This site asks a binder to bury hydrophobic surface and pair with an exposed β-strand edge, all within a rim crowded with lysines and arginines. The target is an autophagy-related protein from Oikopleura dioica, and the binder is an 88-residue minibinder. All structures and binding effects here come from computation, not experiment.

Target sequence: MRSEFKNRKTFEDRARDSAAIRDQHTNKVPVIVERSSSEKSLPILDKTKFLVPDHVTVTELIRVLRRRLNLAPGQAFFLLSDRGLPPGTQTLAELWESEHDEDGFLYVFYAAQEYFG

Starting binder: SSNLSEEEKKEIAEKIMDKLEKIREELIKKELGLEGEEEEDLWSVALLEPDEFKRLYKKYPKHLEGLPYSDEEVEEMIEAYYRWLKSQ

A model of the two together, with the target as the first chain:
Amino acid sequence: MRSEFKNRKTFEDRARDSAAIRDQHTNKVPVIVERSSSEKSLPILDKTKFLVPDHVTVTELIRVLRRRLNLAPGQAFFLLSDRGLPPGTQTLAELWESEHDEDGFLYVFYAAQEYFG
Amino acid sequence: SSNLSEEEKKEIAEKIMDKLEKIREELIKKELGLEGEEEEDLWSVALLEPDEFKRLYKKYPKHLEGLPYSDEEVEEMIEAYYRWLKSQ
């Protein structure tokens, strides 16, 4: 998936940002949260860079994001990584360990559909 | 007496949760030294842990001017907020 954050920030700046914040907050992971480029119905978040506590699960992060987007109950919302749909019980620490970018950020994208086709 | 309906109680609780969300964000900005920055690159903390939230609100008490409650009441509200998040 294409990242708007990567398009507007150099690798050097991204790597410096992620390393600095991880040094200051060793029990949290740096996450980039963006609307999927194919998504048209969900609002755009007002923030892109998120610091997420290690123990927070994908399900819990989804709840936080739904609240920030003011989504109706039952409104569809999926959180995707480059490797697909992470399990809701997986912690952000585990997801970061397996899927972080070379710049030190974990990239996730949200959409109203988990599948195109 | 003026007892509130269950619908009115729910609306008040949601407004309190909204205020706690805004206070949380302002406390994060102060703690990370990001106050006054307007860039889309500003950090957000997805979820402060309950003890961390309580510590920050005590450290920066002016952020609570919109909540006419004692420190103990605000701490109870923070605990309720986390229970509410987990119940969604």

At the outset, a binder loop runs along the target strand carrying Lys49 to Leu51, while the binder's first and third helices meet the target around Arg67. Every substitution is in the binder, and each mutant is built on the current lead, initially this starting design.

## Mutant 1: positions 32, 33 and 43

Leu32 to Tyr, Gly33 to Asn and Trp43 to Phe together raise predicted affinity, and this becomes the current lead. Tyr32 keeps leucine's contact with target His25 and also reaches Lys28 and Leu51. Phe43 occupies the tryptophan's hydrophobic pocket but loses target Pro30, while Asn33 has no consistent partner. The tyrosine's wider reach may help, but the three effects cannot be separated here.

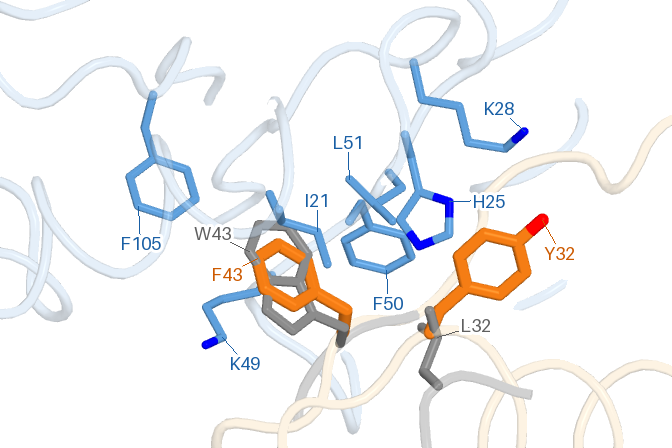
Trp43 to Phe and Leu32 to Tyr, with old side chains gray, new ones orange, and target residues including Ile21, His25, Lys28 and Leu51 blue. In every panel, a dashed line is a polar contact in that particular model; a bond that most other predictions lack is treated as absent in the text.

## Mutant 2: positions 32 and 49

With Tyr32 to Phe and Glu49 to Ala, the design ranks far lower. No reliable binding arrangement emerges, so the new contacts are unknown. Tyr32 lies against target His25, Lys28 and Leu51 in the lead, whereas Glu49 has no steady partner. Losing either the hydroxyl or the negative charge could matter.

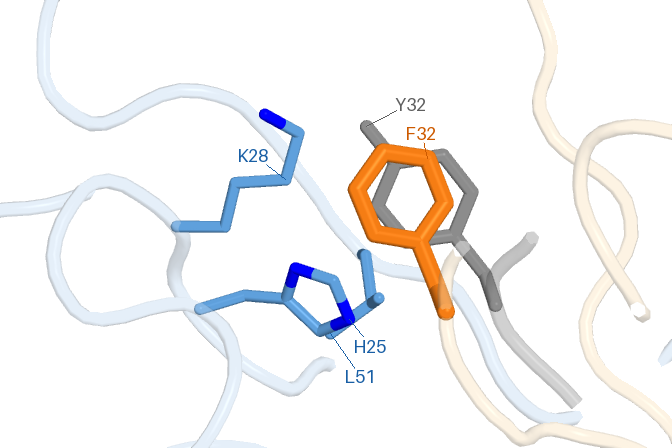
Tyr32 to Phe, overlaid on the earlier pose, beside target His25, Lys28 and Leu51.

## Mutant 3: position 52

Changing Glu52 to Tyr makes predicted affinity fall sharply. In the lead, this second-helix glutamate forms a salt bridge with target Lys28, which a neutral ring cannot reproduce. That suggests the charge pair is valuable, although the mutant cannot be placed with confidence.

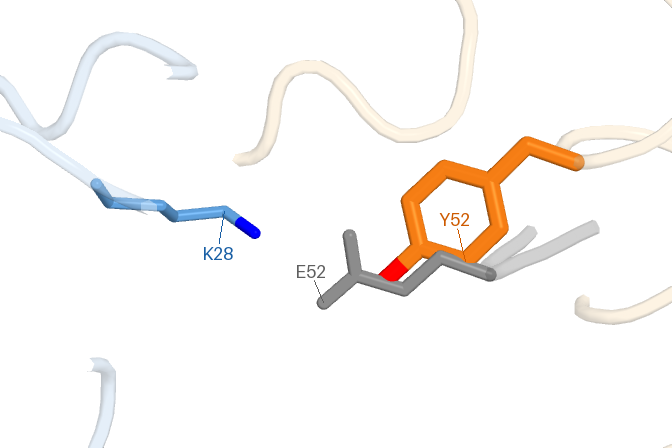
Glu52 to Tyr, overlaid on the earlier pose, beside target Lys28.

## Mutant 4: positions 37, 41 and 44

The modelled interaction gets much weaker with Glu37 to Arg, Asp41 to Asn and Ser44 to Arg. In the lead, Asp41 pairs with target Arg8 and Lys9, and Ser44 hydrogen-bonds to target Arg68. Any relief of repulsion between Glu37 and target Asp17 is probably outweighed by bringing a more positive loop to a basic surface, though there is no trustworthy complex to inspect.

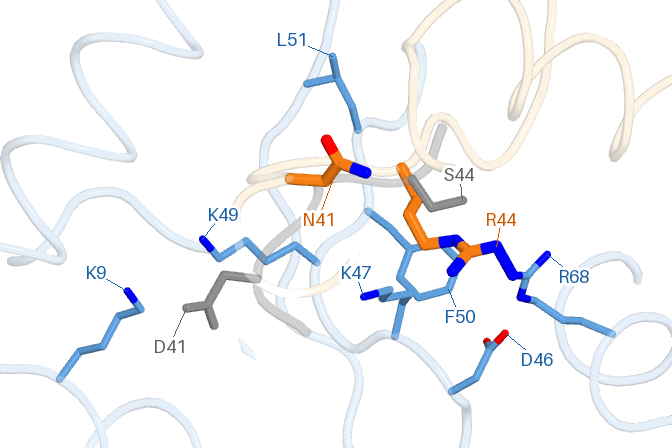
Ser44 to Arg and Asp41 to Asn near target Lys9, Lys47, Lys49, Phe50 and Arg68.

## Mutant 5: position 43

Phe43 to Met ranks far below the current lead. The phenylalanine sits among target Ile21, Lys49, Phe50, Leu51 and Phe105, while the mutant has no dependable placement. Methionine is hydrophobic but flexible, so the pocket seems to need a broad, rigid ring.

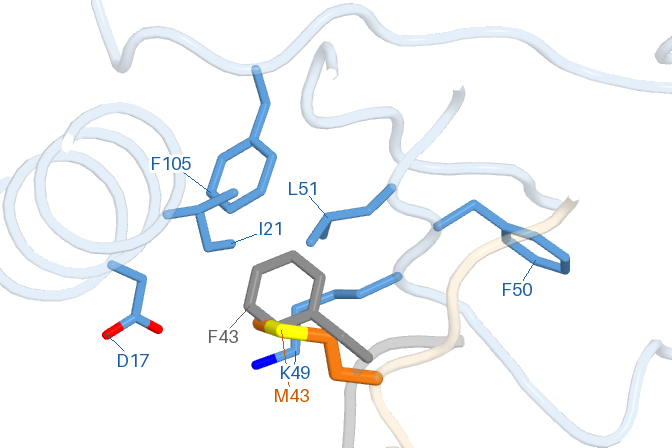
Phe43 to Met among target Ile21, Lys49, Phe50, Leu51 and Phe105.

## Mutant 6: positions 42 and 86

Predicted affinity falls with Leu42 to Ala and Lys86 to Arg. Before and after, position 42 only grazes target Lys47 and Lys49, and position 86 target Arg63. Elsewhere, Tyr32 loses its packing against target Lys28 and Leu51, and Glu39 its salt bridge to target Lys47, although Val45 gains a backbone hydrogen bond. The cost may therefore be indirect.

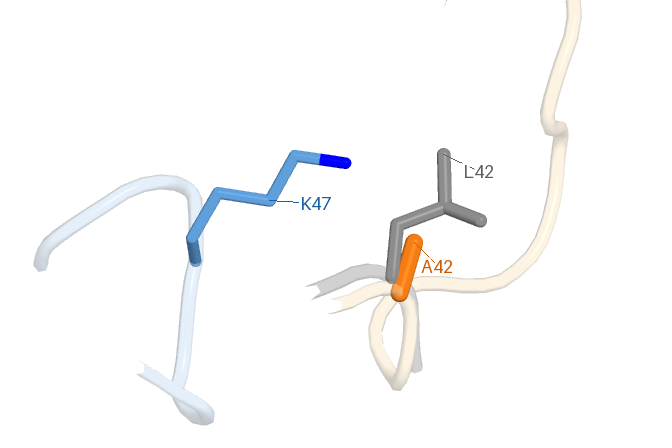
Leu42 to Ala beside target Lys47.

## Mutant 7: position 43

Returning Phe43 to Trp strengthens the modelled interaction, giving a new lead. The indole keeps all the phenylalanine's partners and adds target Asp17 and Pro30, consistent with a better-filled pocket. Nearby, Tyr32 trades packing for a hydrogen bond at target Lys28, and the Val45 backbone bonds to target Arg68. The first mutant thus appears to gain in spite of its phenylalanine; Tyr32 and Asn33 carry forward.

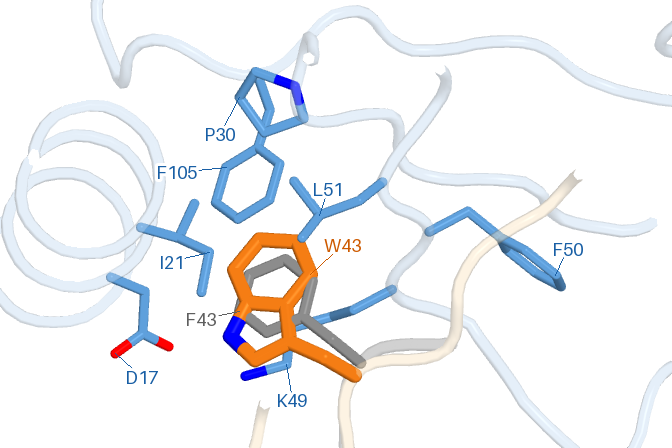
Phe43 to Trp among target Asp17, Ile21, Pro30, Leu51 and Phe105.

## Mutant 8: positions 32, 42 and 44

Combining Tyr32 to Leu, Leu42 to Arg and Ser44 to Gly lowers predicted affinity steeply. Leu32 retains only target His25, and Arg42 merely brushes target Lys47, where leucine packs. Gly44 preserves the strand pairing but gives up target Lys47, Phe50 and Arg68. Backbone pairing alone apparently cannot make up for these side-chain losses, and glycine may also loosen the loop.

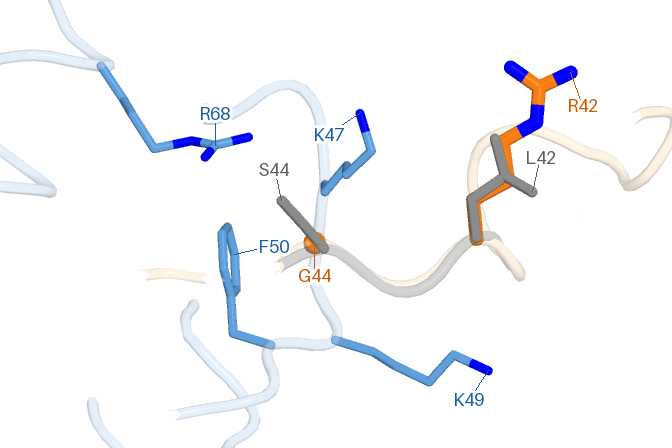
Ser44 to Gly and Leu42 to Arg near target Lys47, Lys49, Phe50 and Arg68.

## Mutant 9: positions 32, 41 and 42

Tyr32 to Asn, Asp41 to Tyr and Leu42 to Asp give a far lower ranking. The bound geometry is uncertain, but the substitutions remove the ring against target His25 and Leu51, the carboxylate facing target Arg8 and Lys9, and the leucine on target Lys47. Placing an acid one position along does not rescue the combination.

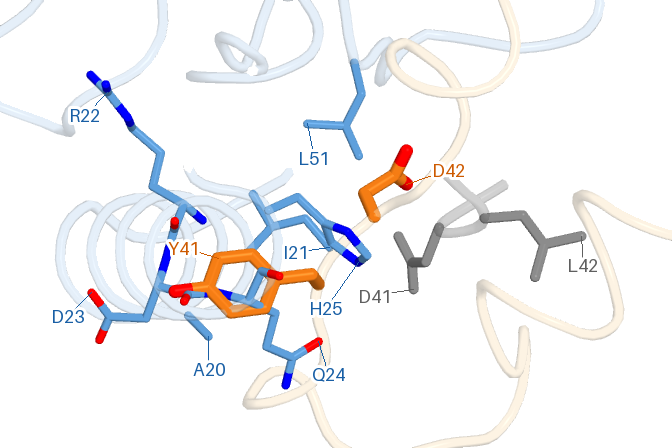
Asp41 to Tyr and Leu42 to Asp, overlaid on the earlier pose, with target Ala20 to His25 and Leu51.

## Mutant 10: positions 41, 42 and 45

Asp41 to Glu, Leu42 to Lys and Val45 to Ile make the modelled interaction much weaker. Glu41 keeps its backbone bond to target Lys49 but loses the salt bridges to Arg8 and Lys9, suggesting that carboxylate placement matters as well as charge. Lys42 still rests on target Lys47, putting like charges together. Ile45 adds contact with target Leu51, without offsetting the losses.

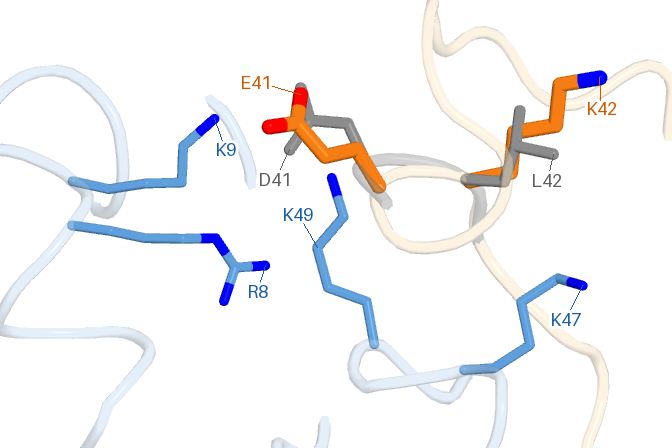
Asp41 to Glu and Leu42 to Lys near target Arg8, Lys9, Lys47 and Lys49.

## Mutant 11: position 44

On its own, Ser44 to Ala lowers predicted affinity. Alanine preserves the strand pairing and the packing against target Lys47 and Phe50, but cannot hydrogen-bond to Arg68. Binder Glu25 and Val45 also lose hold of that arginine, so the serine hydroxyl may help position it for several partners.

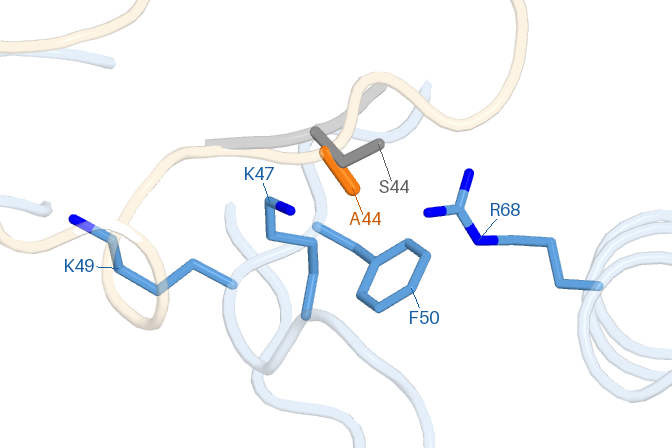
Ser44 to Ala near target Lys47, Lys49, Phe50 and Arg68.

## Mutant 12: positions 24 and 40

With Arg24 to Phe and Glu40 to Gly, predicted affinity rises, and both enter the current lead. Arg24 sits close to the like-charged target Arg68, whereas Phe24 lies against target His25. Gly40 gives up a salt bridge to target Arg8, but binder Glu21 and Glu25 gain bridges to target Arg68 and Lys47, respectively. Tyr32 leaves its earlier partners. Relief of repulsion is a plausible cause, though neither substitution is tested alone.

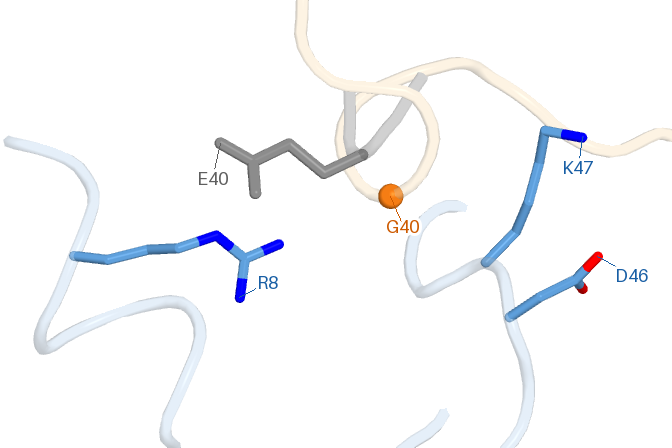
Glu40 to Gly near target Arg8, Asp46 and Lys47.

## Mutant 13: positions 14 and 31

The pairing of Glu14 to Phe with Glu31 to Val ranks far lower. Position 14 still contacts target Arg67, and position 31 remains marginal near target Gln24, but binder Glu21 loses its salt bridge to Arg67. These modest changes hardly explain so large a drop; reduced negative charge may contribute.

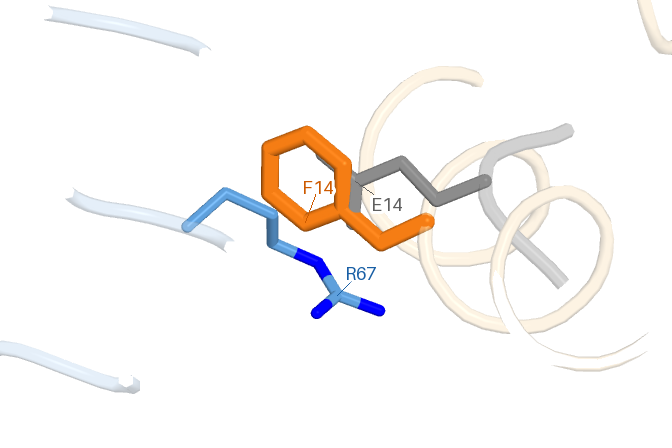
Glu14 to Phe beside target Arg67.

## Mutant 14: position 60

The modelled interaction weakens on changing Tyr60 to His. Neither side chain touches the target consistently. Binder Leu42 loses its packing on target Lys47, but the contacts offer no direct explanation.

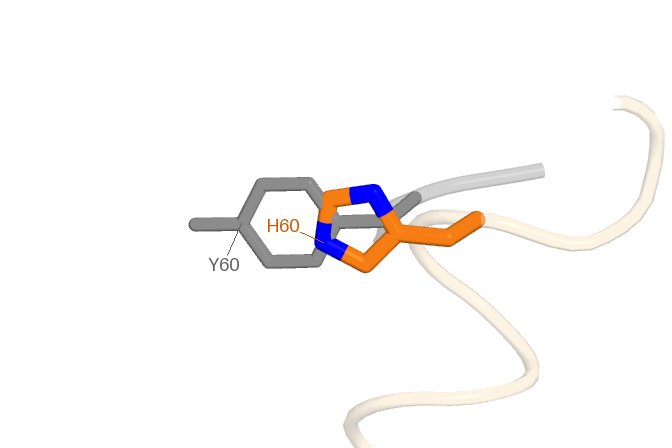
Tyr60 to His, with no target residue near enough to draw.

## Mutant 15: position 32

Tyr32 to Phe leaves predicted affinity essentially unchanged, so the lead keeps tyrosine. By now this ring lies on target Ala20, Ile21 and Gln24, with a hydrogen bond to the Ala20 backbone. Phenylalanine keeps the packing without that bond, while binder Glu31 picks up target Gln24 and His25. The hydroxyl looks dispensable here, though that need not hold in the earlier setting of mutant 2.

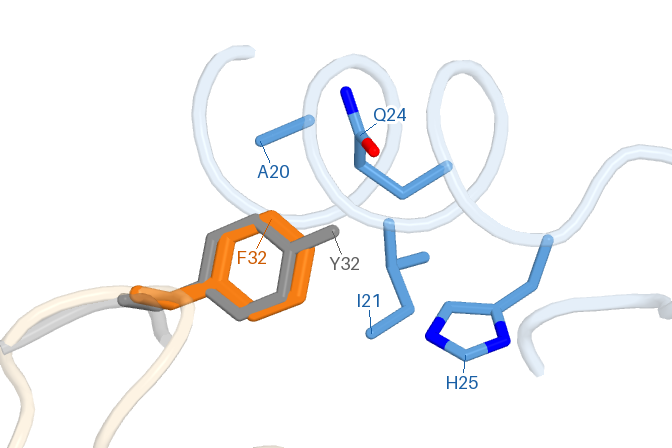
Tyr32 to Phe near target Ala20, Ile21, Gln24 and His25.

## Mutant 16: positions 44, 49 and 51

Ser44 to Ala, Glu49 to Ser and Asp51 to Ser bring a large fall in predicted affinity. Ala44 again lacks the bond to target Arg68. Glu49 now rests on target Pro53 and hydrogen-bonds to His55 in the lead, but Ser49 scarcely reaches the histidine. Position 51 has no stable contact either way. The drop exceeds that for Ala44 alone in an earlier lead, hinting that removing the acids adds to the cost.

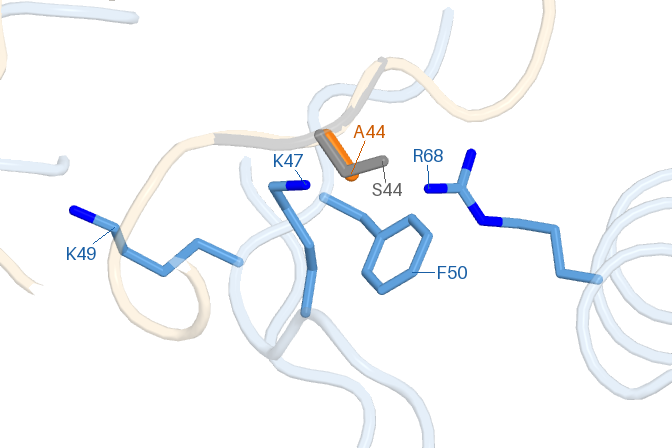
Ser44 to Ala with target Lys47, Lys49, Phe50 and Arg68.

## Mutant 17: positions 21 and 81

With Glu21 to Tyr and Tyr81 to Asp, the design ranks lower. Tyr21 replaces salt bridges to target Arg67 and Arg68 with a hydrogen bond to Arg67. Asp81 turns a glancing contact into a bridge to that same arginine, but binder Asp18 and Glu25 lose their bridges to target Arg67 and Lys47. The new charge pair seems a poor exchange for the first helix's acidic network.

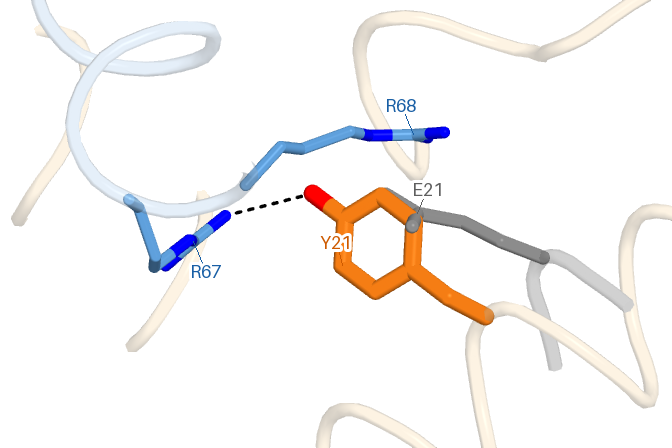
Glu21 to Tyr beside target Arg67 and Arg68.

## What the target wants

The best design overall is mutant 12, which ranks far higher than the start. It carries Arg24 to Phe, Leu32 to Tyr, Gly33 to Asn and Glu40 to Gly, and its interface is predicted with confidence.

Final binder: SSNLSEEEKKEIAEKIMDKLEKIFEELIKKEYNLEGEEEGDLWSVALLEPDEFKRLYKKYPKHLEGLPYSDEEVEEMIEAYYRWLKSQ

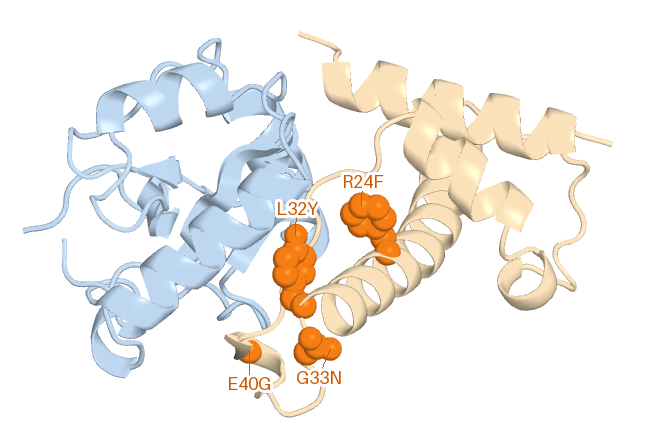
The final complex, with the target pale blue, the binder pale orange and side chains that differ from the start as orange spheres.

The predictions favor a loop whose backbone, at binder positions 44 and 46, pairs with target Lys49 and Leu51. Position 43 needs a large aromatic for the pocket around target Ile21, Pro30 and Phe105: tryptophan ranks above phenylalanine, and methionine far below. Position 44 does best with serine, small and able to hydrogen-bond to target Arg68.

Around this core, the models favor acids facing the basic rim: Asp41 at target Arg8, Glu52 at target Lys28, and Asp18 and Glu21 at the target's Arg67 and Arg68 patch. Of these, only Glu52 is tested alone. Either tyrosine or phenylalanine suits position 32 in the final setting, while support for Phe24, Leu42 and Glu49 comes only from combined substitutions. The predictions argue against shrinking the pocket residue, removing the serine hydroxyl, stripping or displacing interface carboxylates, and placing positive side chains beside the target's lysines and arginines.